# Nanobody variants against an aldo/keto reductase

The target is an aldo/keto reductase from Sphingobacteriaceae.

Target sequence: MLVGKAIKGRRDDAFISVKFGAIFHNGQWLGLDLRPIAIKNFINYSLTRLGIETIDLYQPCRMDGSVPVEDIVGTVADLVKEGKVRYLGVSEITAEQLRQANNTYPVSALEIGYSLADRQIETDLLPTAKELGISVVAFANTAEGLLTGDLKAPLPADGHLLHFSRFQGDNLVKNLEKVEILKQLATDKDATPTQLAIAWVNAQGDHIIAISEHEPPQTPARKHGRYEYPIFCR

Starting nanobody, numbered sequentially along the chain: QVQLVESGGGLVQPGRSLRLSCAASYYTIAFYEMAWYRQAPGKQRELVASIDPQGYYVYADSVKGRFTISRDNGKNTVYLQMNSLKPEDTAVYYCNVMMDDYWGQGTQVTVSS

Co-folded model of the target and the binder:
């Protein structure tokens, strides 16, 4: 990772966020390790590789139920007391897990997928985050590229998008028809569909911040897929 | 770590029904696309049905109207209700997390006259 070299002598100018728990070997995903002893090992490795003494936001990339939420969060809270972490974050958890985490130690940020096409979290998780005063960092704002306006049927047969029901058969056709409406509205506002999709997310509440996590789908490199990692641990 | 455990397979006569279950451990299914695949001897594995968190469903043409995929997020379980079974439905049925290439061990369904 080149971040440590880039911020040498400029640490106070950077906000460093790290997700932990993912296990890789030779680029291959092997699973999660969220045991307290593993978290303590991950933090020291991260601090050493970045050449820093404190991470600003530290969060499990997800919680899989293998370790109680309170133990994971309690371990990060201990790292805060040690001065190794400033803020606790969480990612891709249920409203119940969010309450459990926040009751153990204040959660500063929730990372979750949210877009015009992925609104199911509005029922429980978003209201819970607002109730608890937790900022929402929304990713996947173009719904895997659907909302860019650049997708065309048929999709590449060996692409990862065909694993999603929204991109298959009649679903894709109907979704592309809906996207034509978004494209027209974006043109009326002198914007791209991507820009409008992101602006919509940011407009959903003062506690919600959209982030971009992937390249525009019109690039040639997208044919081969750059996403070899589990999407939910980005 | 992720475990998908299928159950509910067996030997049945044509026209009968089976309900397959896939219980997930160490994976919260509520946020992700879940699927059933099947593989008959000597054939490639094929998609049977999928279900996503937003309410989209997909079915293979060969099973439309006979099979129904569903989920219970509280039990962290995906189901496949298989009605009006035909000998052509004989296969090992696998539960799958479509995004992350996690597979169950499979459950055998045999439909014999």
């Amino acid at each position: 990772m080149l971040v440590g070299k880039a911020i040498k002598g400029r640490r106070d100018d950077a906000f460093i966020s790290v997700k932990f728990g993912a296990i890789f070997h030779n680029g291959q995903w092997l699973g999660l390790d969220l045991r307290p002893i593993a978290i303590k090992n991950f933090i020291n490795y991260s601090l050493t590789r970045l050449g820093i003494e404190t991470i600003d936001l530290y969060q499990p990339c997800r919680m899989d139920g293998s370790v109680p939420v309170e133990d994971i969060v309690g371990t990060v809270a201990d790292l805060v007391k040690e001065g190794k972490v400033r803020y606790l974050g969480v990612s891709e958890i249920t409203a119940e897990q969010l309450r459990q985490a926040n009751n153990t130690y204040p959660v500063s940020a929730l990372e979750i997928g949210y877009s015009l096409a992925d609104r199911q979290i509005e029922t429980d998780l978003l209201p819970t985050a607002k109730e608890l005063g937790i900022s929402v960092v929304a990713f996947a704002n173009t719904a895997e590229g659907l909302l860019t306006g650049d997708l065309k049927a048929p999709l590449p047969a060996d692409g990862h998008l065909l694993h999603f029901s929204r991109f298959q058969g009649d679903n894709l056709v109907k979704n592309l028809e809906k996207v034509e409406i978004l494209k027209q509205l974006a043109t009326d506002k002198d914007a791209t569909p991507t820009q409008l999709a992101i602006a919509w997310v940011n407009a959903q509440g003062d506690h919600i911040i959209a982030i971009s996590e992937h390249e525009p789908p019109q690039t040639p490199a997208r044919k081969h897929g750059r996403y070899e990692y589990p999407i939910f641990c980005r | 770590q992720v475990q998908l455990v299928e159950s509910g397979g067996g030997l049945v006569q044509p026209g009968r029904s089976l309900r397959l279950s896939c219980a997930a451990s160490y994976y919260t299914i509520a946020f992700y696309e879940m699927a059933w695949y099947r593989q008959a001897p000597g054939k490639q594995r094929e998609l049977v049905a999928s279900i996503d968190p937003q309410g989209y469903y997909v079915y293979a043409d060969s099973v439309k109207g006979r099979f129904t995929i569903s989920r219970d997020n509280g039990k962290n379980t995906v189901y496949l209700q298989m009605n009006s079974l035909k000998p052509e439905d004989t296969a090992v049925y696998y539960c799958n997390v479509m995004m992350d290439d996690y597979w169950g061990q499979g459950t055998q369904v045999t439909v014999s006259s």

Every gain, loss and neutral effect below, like every structure, is computed rather than measured.

1. The binder's F31, in CDR1, rests against target E92, I93, T94 and I112. How does F31Q affect the predicted favourability of binding? It goes down. The variant has no reliable pose, so the loss of aromatic packing is only a possible cause.

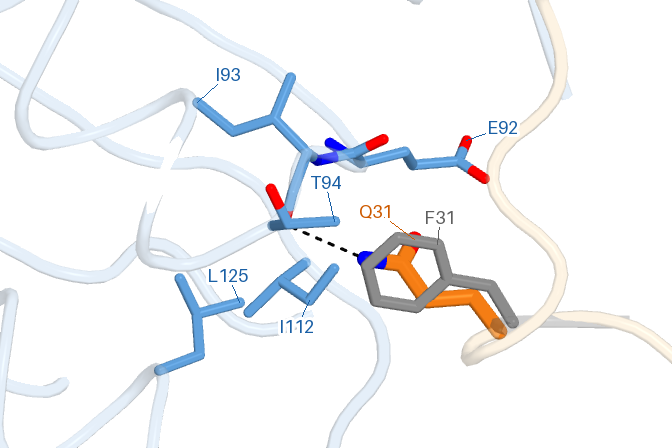
F31Q beside target E92, I93, T94 and I112, with the old side chain gray, the new one orange and target residues blue. The close-ups each come from a single predicted structure, whose polar contacts are dashed; the discussion ignores those that don't recur across predictions.

2. In CDR2, the binder's S50 hydrogen-bonds to target S165. If we make S50T, do we lose affinity? No, predicted affinity is about the same. The pose shifts but the bond survives, probably because threonine also carries a hydroxyl. The starting design remains the best design so far.

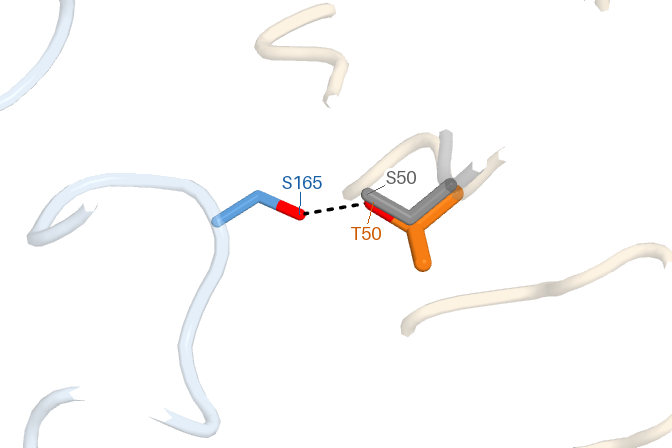
S50T beside target S165.

3. Binder F31 lies against target E92, I93, T94 and I112, while D101 in CDR3 has no lasting contact. Does F31Y+D101L leave predicted binding increased, decreased or unchanged? Increased, and both edits carry forward. In a shifted pose, Y31 meets target Q120, I121 and L125, hydrogen-bonding to target D124 and, through its own backbone, to Q120. L101 finds no steady partner. Binder Y56 gains a bond to target K178, while binder D100 loses its salt bridge to target R62. The tyrosine's contacts may help, but neither edit is tested alone.

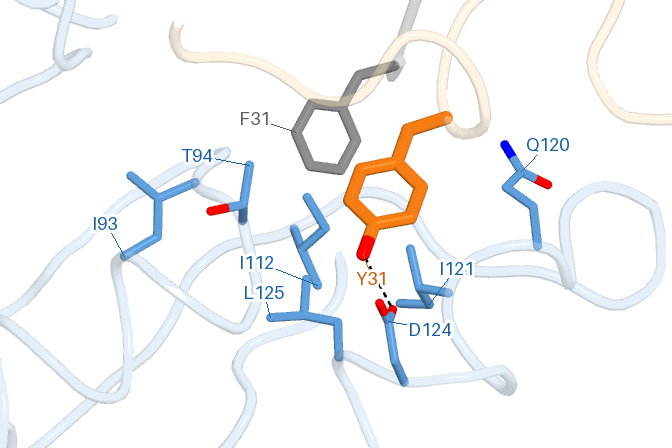
F31Y with target Q120, I121, D124 and L125.

4. The binder's Y32 hydrogen-bonds to target E92. What does Y32H do to the computed favourability of binding? It lowers it. Histidine only grazes target R62 and E92, and binder Y31 loses its bond to target D124. The shorter side chain probably cannot reach as far as the tyrosine hydroxyl.

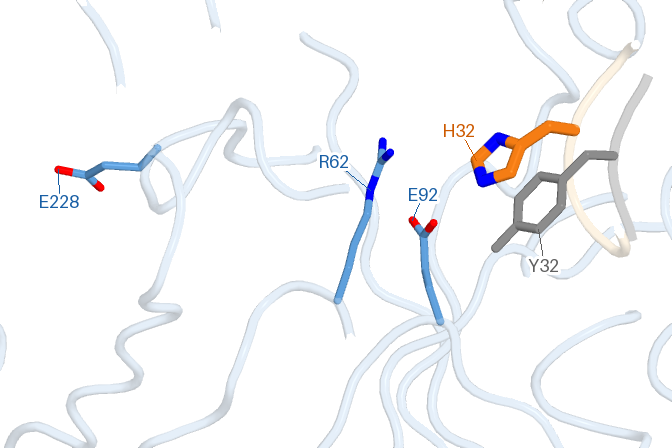
Y32H with target R62, E92 and E228.

5. Binder Y26 sits against target D64 and G65, and binder D52 forms a salt bridge with target R166. Does Y26G+D52F cost affinity? Yes, predicted affinity falls sharply, and no dependable pose emerges. Glycine removes a packing ring and phenylalanine removes a complementary charge, so either edit could be responsible.

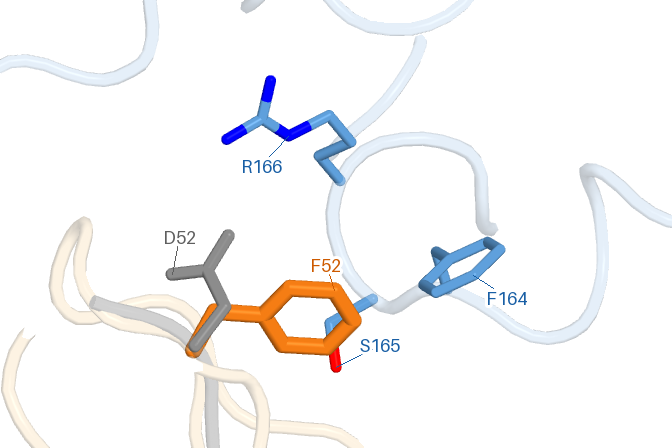
D52F near target F164, S165 and R166, with the variant laid onto the earlier design's pose.

6. Binder E33 touches target F164 and hydrogen-bonds to the side chain and backbone of target S165. Binder Y56 lies along target S165, R166, N171 and N175, bonding to N175 and K178. Is binding stronger, weaker or unchanged with E33Y+Y56H? It is predicted to be much weaker. The variant cannot be placed with confidence. Both edits plausibly disturb the hydrogen bonds here, but their effects cannot be separated.

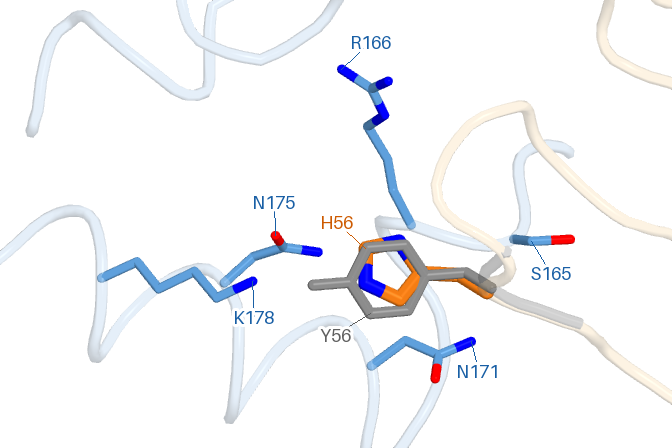
Y56H near target S165, R166, N171, N175 and K178, with the variant laid onto the earlier design's pose.

7. The binder's L101 has no steady partner on the target. How does the modelled favourability of binding respond to L101I? It goes up, making this the best design so far. I101 packs against target W29, binder D100 regains its salt bridge to target R62, and binder Y102 bonds to target D64. Branching nearer the backbone may settle this stretch of CDR3 against the target.

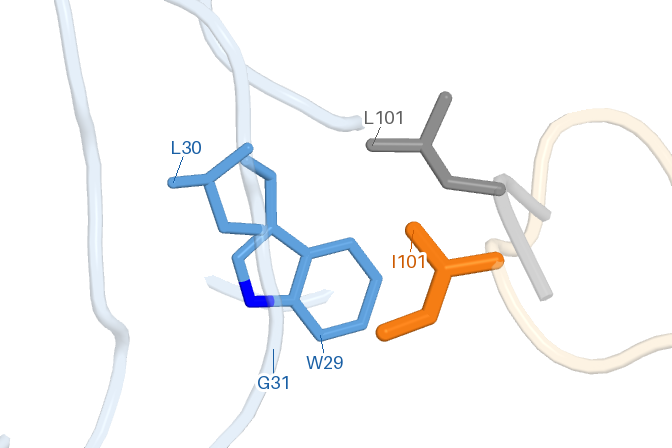
L101I beside target W29, L30 and G31, with the old binder laid onto the new pose.

8. Binder Y26 now contacts target M63, D64, G65 and Q97, and its backbone bonds to Q97. If we make Y26S, do we lose affinity? Yes, the predicted loss is large. Serine scarcely reaches target M63, D64 and G65, and binder Y102 loses its packing against D64. A hydroxyl alone seems a poor substitute for the broad ring.

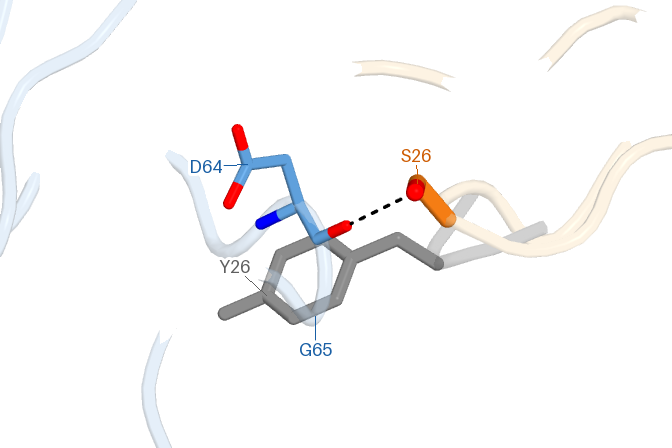
Y26S beside target D64 and G65, with the old binder laid onto the new pose.

9. Binder Y32 now leans on target F232, and binder V58 on target S165 and Q168. Does Y32M+V58E increase, decrease or preserve predicted binding? It decreases it greatly, leaving no trustworthy pose. Losing the ring or bringing a charge into the interface could each be costly, and the pair does not tell us which.

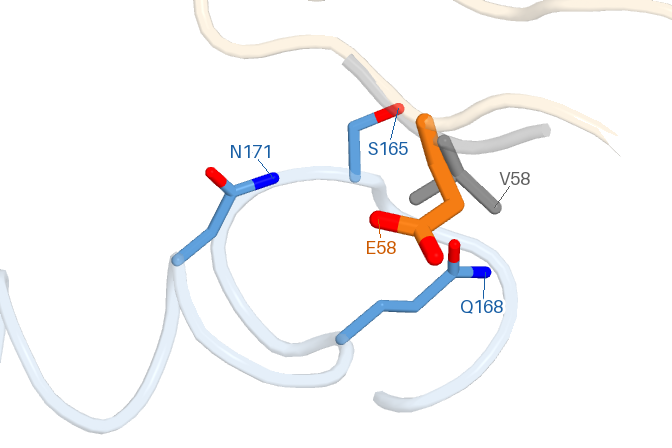
V58E with target S165, Q168 and N171.

10. The binder's Y31 packs against target Q120, I121 and L125, and its backbone bonds to Q120. How does Y31N affect the favourability of binding? It is predicted to be essentially unaffected, and Y31 stays. Asparagine keeps only the packing and backbone bond with target Q120, which suggests that the ring is dispensable in this pose.

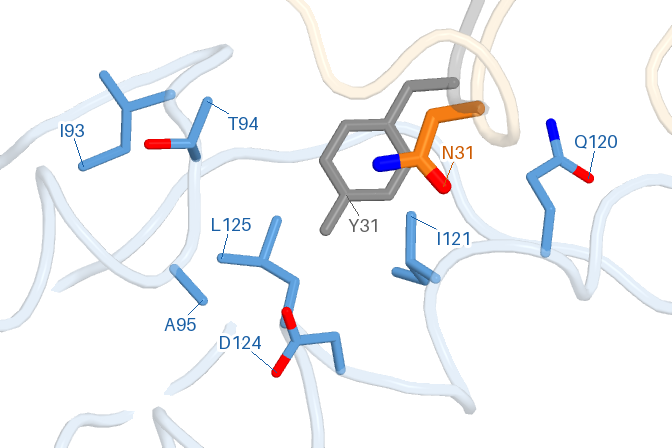
Y31N with target Q120, I121, D124 and L125.

11. Binder I101 rests on target W29. Is affinity lost with I101S? Yes, computed affinity drops steeply. Serine merely brushes target Q28. Binder Q1 and V2 lose contacts with target G65 and D64, although binder Y31 gains some with target E92, I93 and I112. A small polar side chain probably cannot replace the hydrophobic fit against tryptophan.

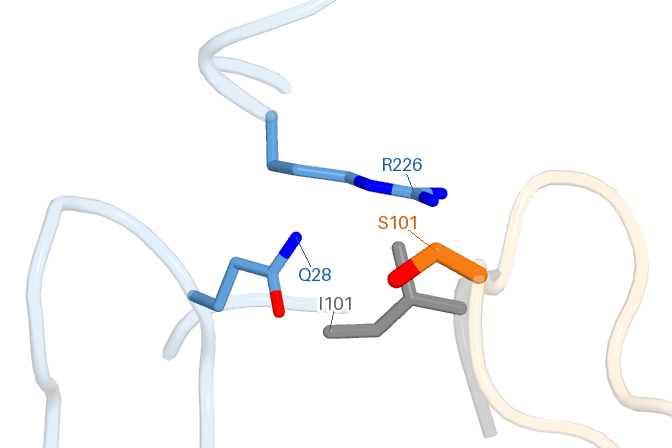
I101S near target Q28 and R226, with the old binder laid onto the new pose.

12. In CDR1, binder Y27 makes only glancing contact with target R62 and T94. Is predicted binding increased, decreased or unchanged by Y27E? Greatly decreased, with no reliable pose. The tyrosine's sparse contacts do not explain so large an effect.

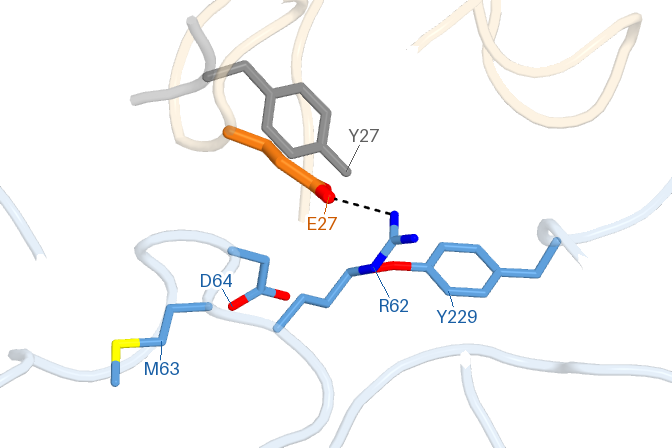
Y27E with target R62, M63, D64 and Y229.

13. Binder Y31 contacts target Q120, I121 and L125, and binder S50 bonds to target S165. What happens to the modelled favourability of binding with Y31F+S50D? It falls a long way, and the pose becomes uncertain. Since the starting design accommodates F31, suspicion falls on the new charge at position 50, though no variant isolates it.

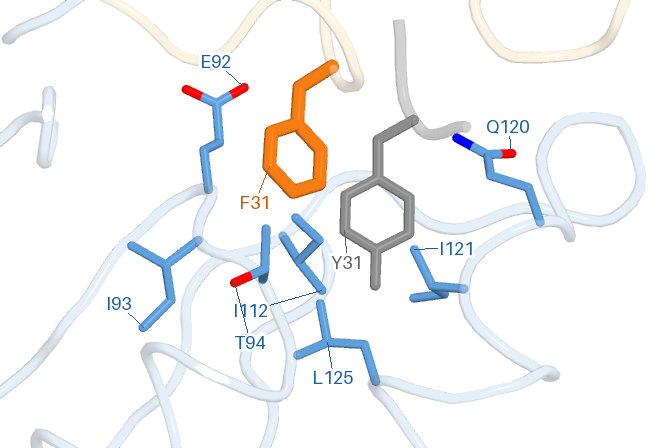
Y31F with target E92, I93, T94, I112, Q120, I121 and L125.

14. The binder's D100 pairs with the positive charge of target R62 and touches target F232. Do we give up affinity with D100P? Yes, a great deal in the prediction. Proline hardly touches target W29 and R62, and binder Q1 and Y26 lose packing while binder Q54 and M99 gain some. The missing salt bridge is a likely cause, perhaps compounded by proline's restricted backbone.

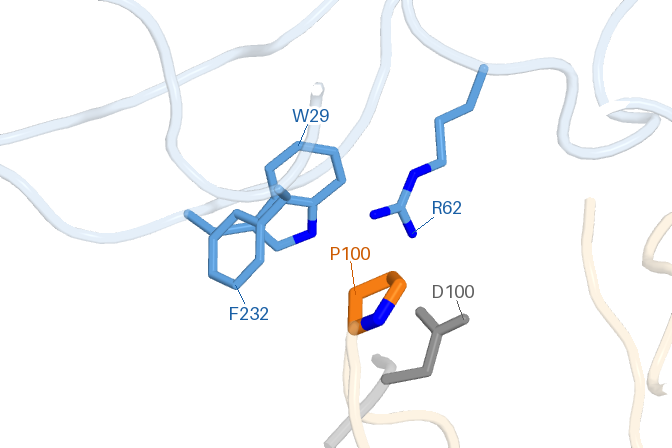
D100P with target W29, R62 and F232.

15. In CDR2, binder V58 lies against target S165 and Q168. Does V58Q strengthen binding, weaken it or leave it unchanged? It strengthens predicted binding, and the edit is kept. Glutamine still packs against target Q168 and hydrogen-bonds both to it and to the backbone of target H163. Binder M98 also gains contact with H163, though binder V2 and Y26 lose contacts elsewhere. A neutral amide seems to suit these polar partners, to which valine's side chain cannot bond.

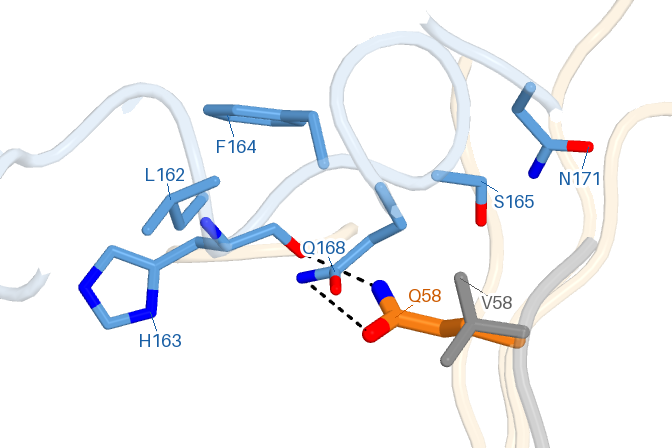
V58Q with target H163, F164, S165 and Q168.

16. Binder Y102 now bonds to the backbone of target L32 and leans on target R62. How does Y102G affect the predicted favourability of binding? It goes down sharply. Glycine holds no steady contact, the pose shifts, and binder Y31 leaves target Q120 for I112. The tyrosine probably helps set the orientation of the whole nanobody.

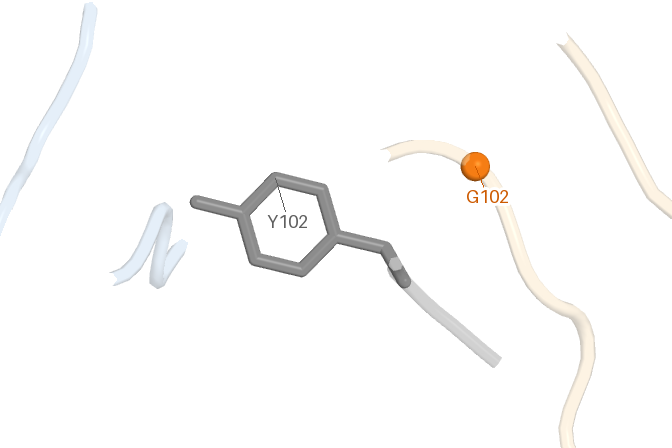
Y102G, with the old binder laid onto the new pose and no target residue near enough to draw.

17. In CDR3, binder V97 nestles against target I231 and F232. If we make V97L, do we lose affinity? Yes, predicted affinity falls. Leucine has no lasting target contact, and binder Y27 loses the contacts it by now makes with target R62 and F232, although the binder's N-terminus gains backbone bonds. Both side chains are hydrophobic, so shape is the likely issue.

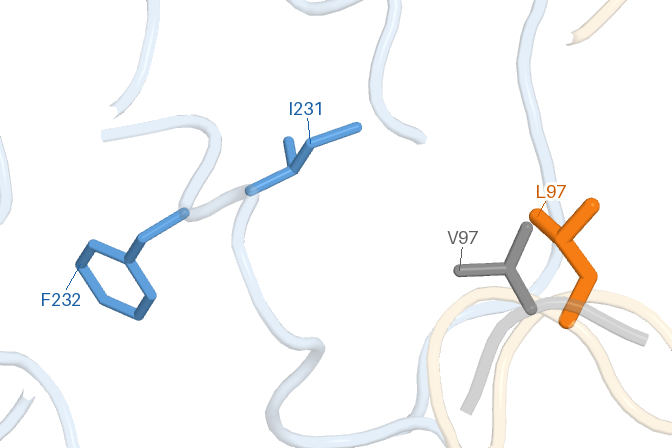
V97L with target I231 and F232.

The best design overall is variant 15, which carries F31Y+V58Q+D101I relative to the start. It has a confidently modelled interface and is predicted to bind far better than the starting design.

Its sequence: QVQLVESGGGLVQPGRSLRLSCAASYYTIAYYEMAWYRQAPGKQRELVASIDPQGYYQYADSVKGRFTISRDNGKNTVYLQMNSLKPEDTAVYYCNVMMDIYWGQGTQVTVSS

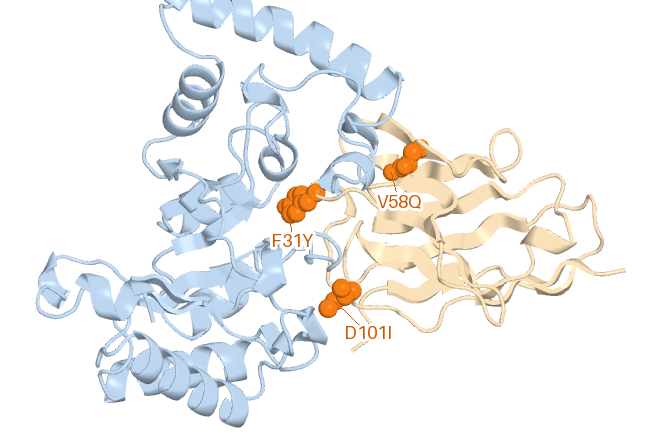
The final complex, with the target pale blue, the binder pale orange and the side chains that differ from the start as orange spheres.

Against this target, the predictions favour a CDR3 with branched hydrophobic side chains of particular shapes: valine at 97 against target I231 and F232, and isoleucine at 101 against target W29. Beside them, they favour aspartate at 100 for target R62 and tyrosine at 102 for target L32 and R62.

Along the target's stretch from H163 to K178, they favour polar partners. These are glutamine at binder position 58 and a small hydroxyl side chain at 50, and probably binder E33, D52 and Y56, which are edited only in pairs. In CDR1, they favour tyrosines at 26, 27 and 32, while position 31 accepts tyrosine or asparagine against target Q120.

The predictions argue against shrinking binder residues 26, 101 or 102, and against glutamate at 27, histidine at 32, leucine at 97 and proline at 100. Glutamine at 31 fares poorly in the starting design, and acidic side chains at 50 and 58 are suspect, though neither is tested alone.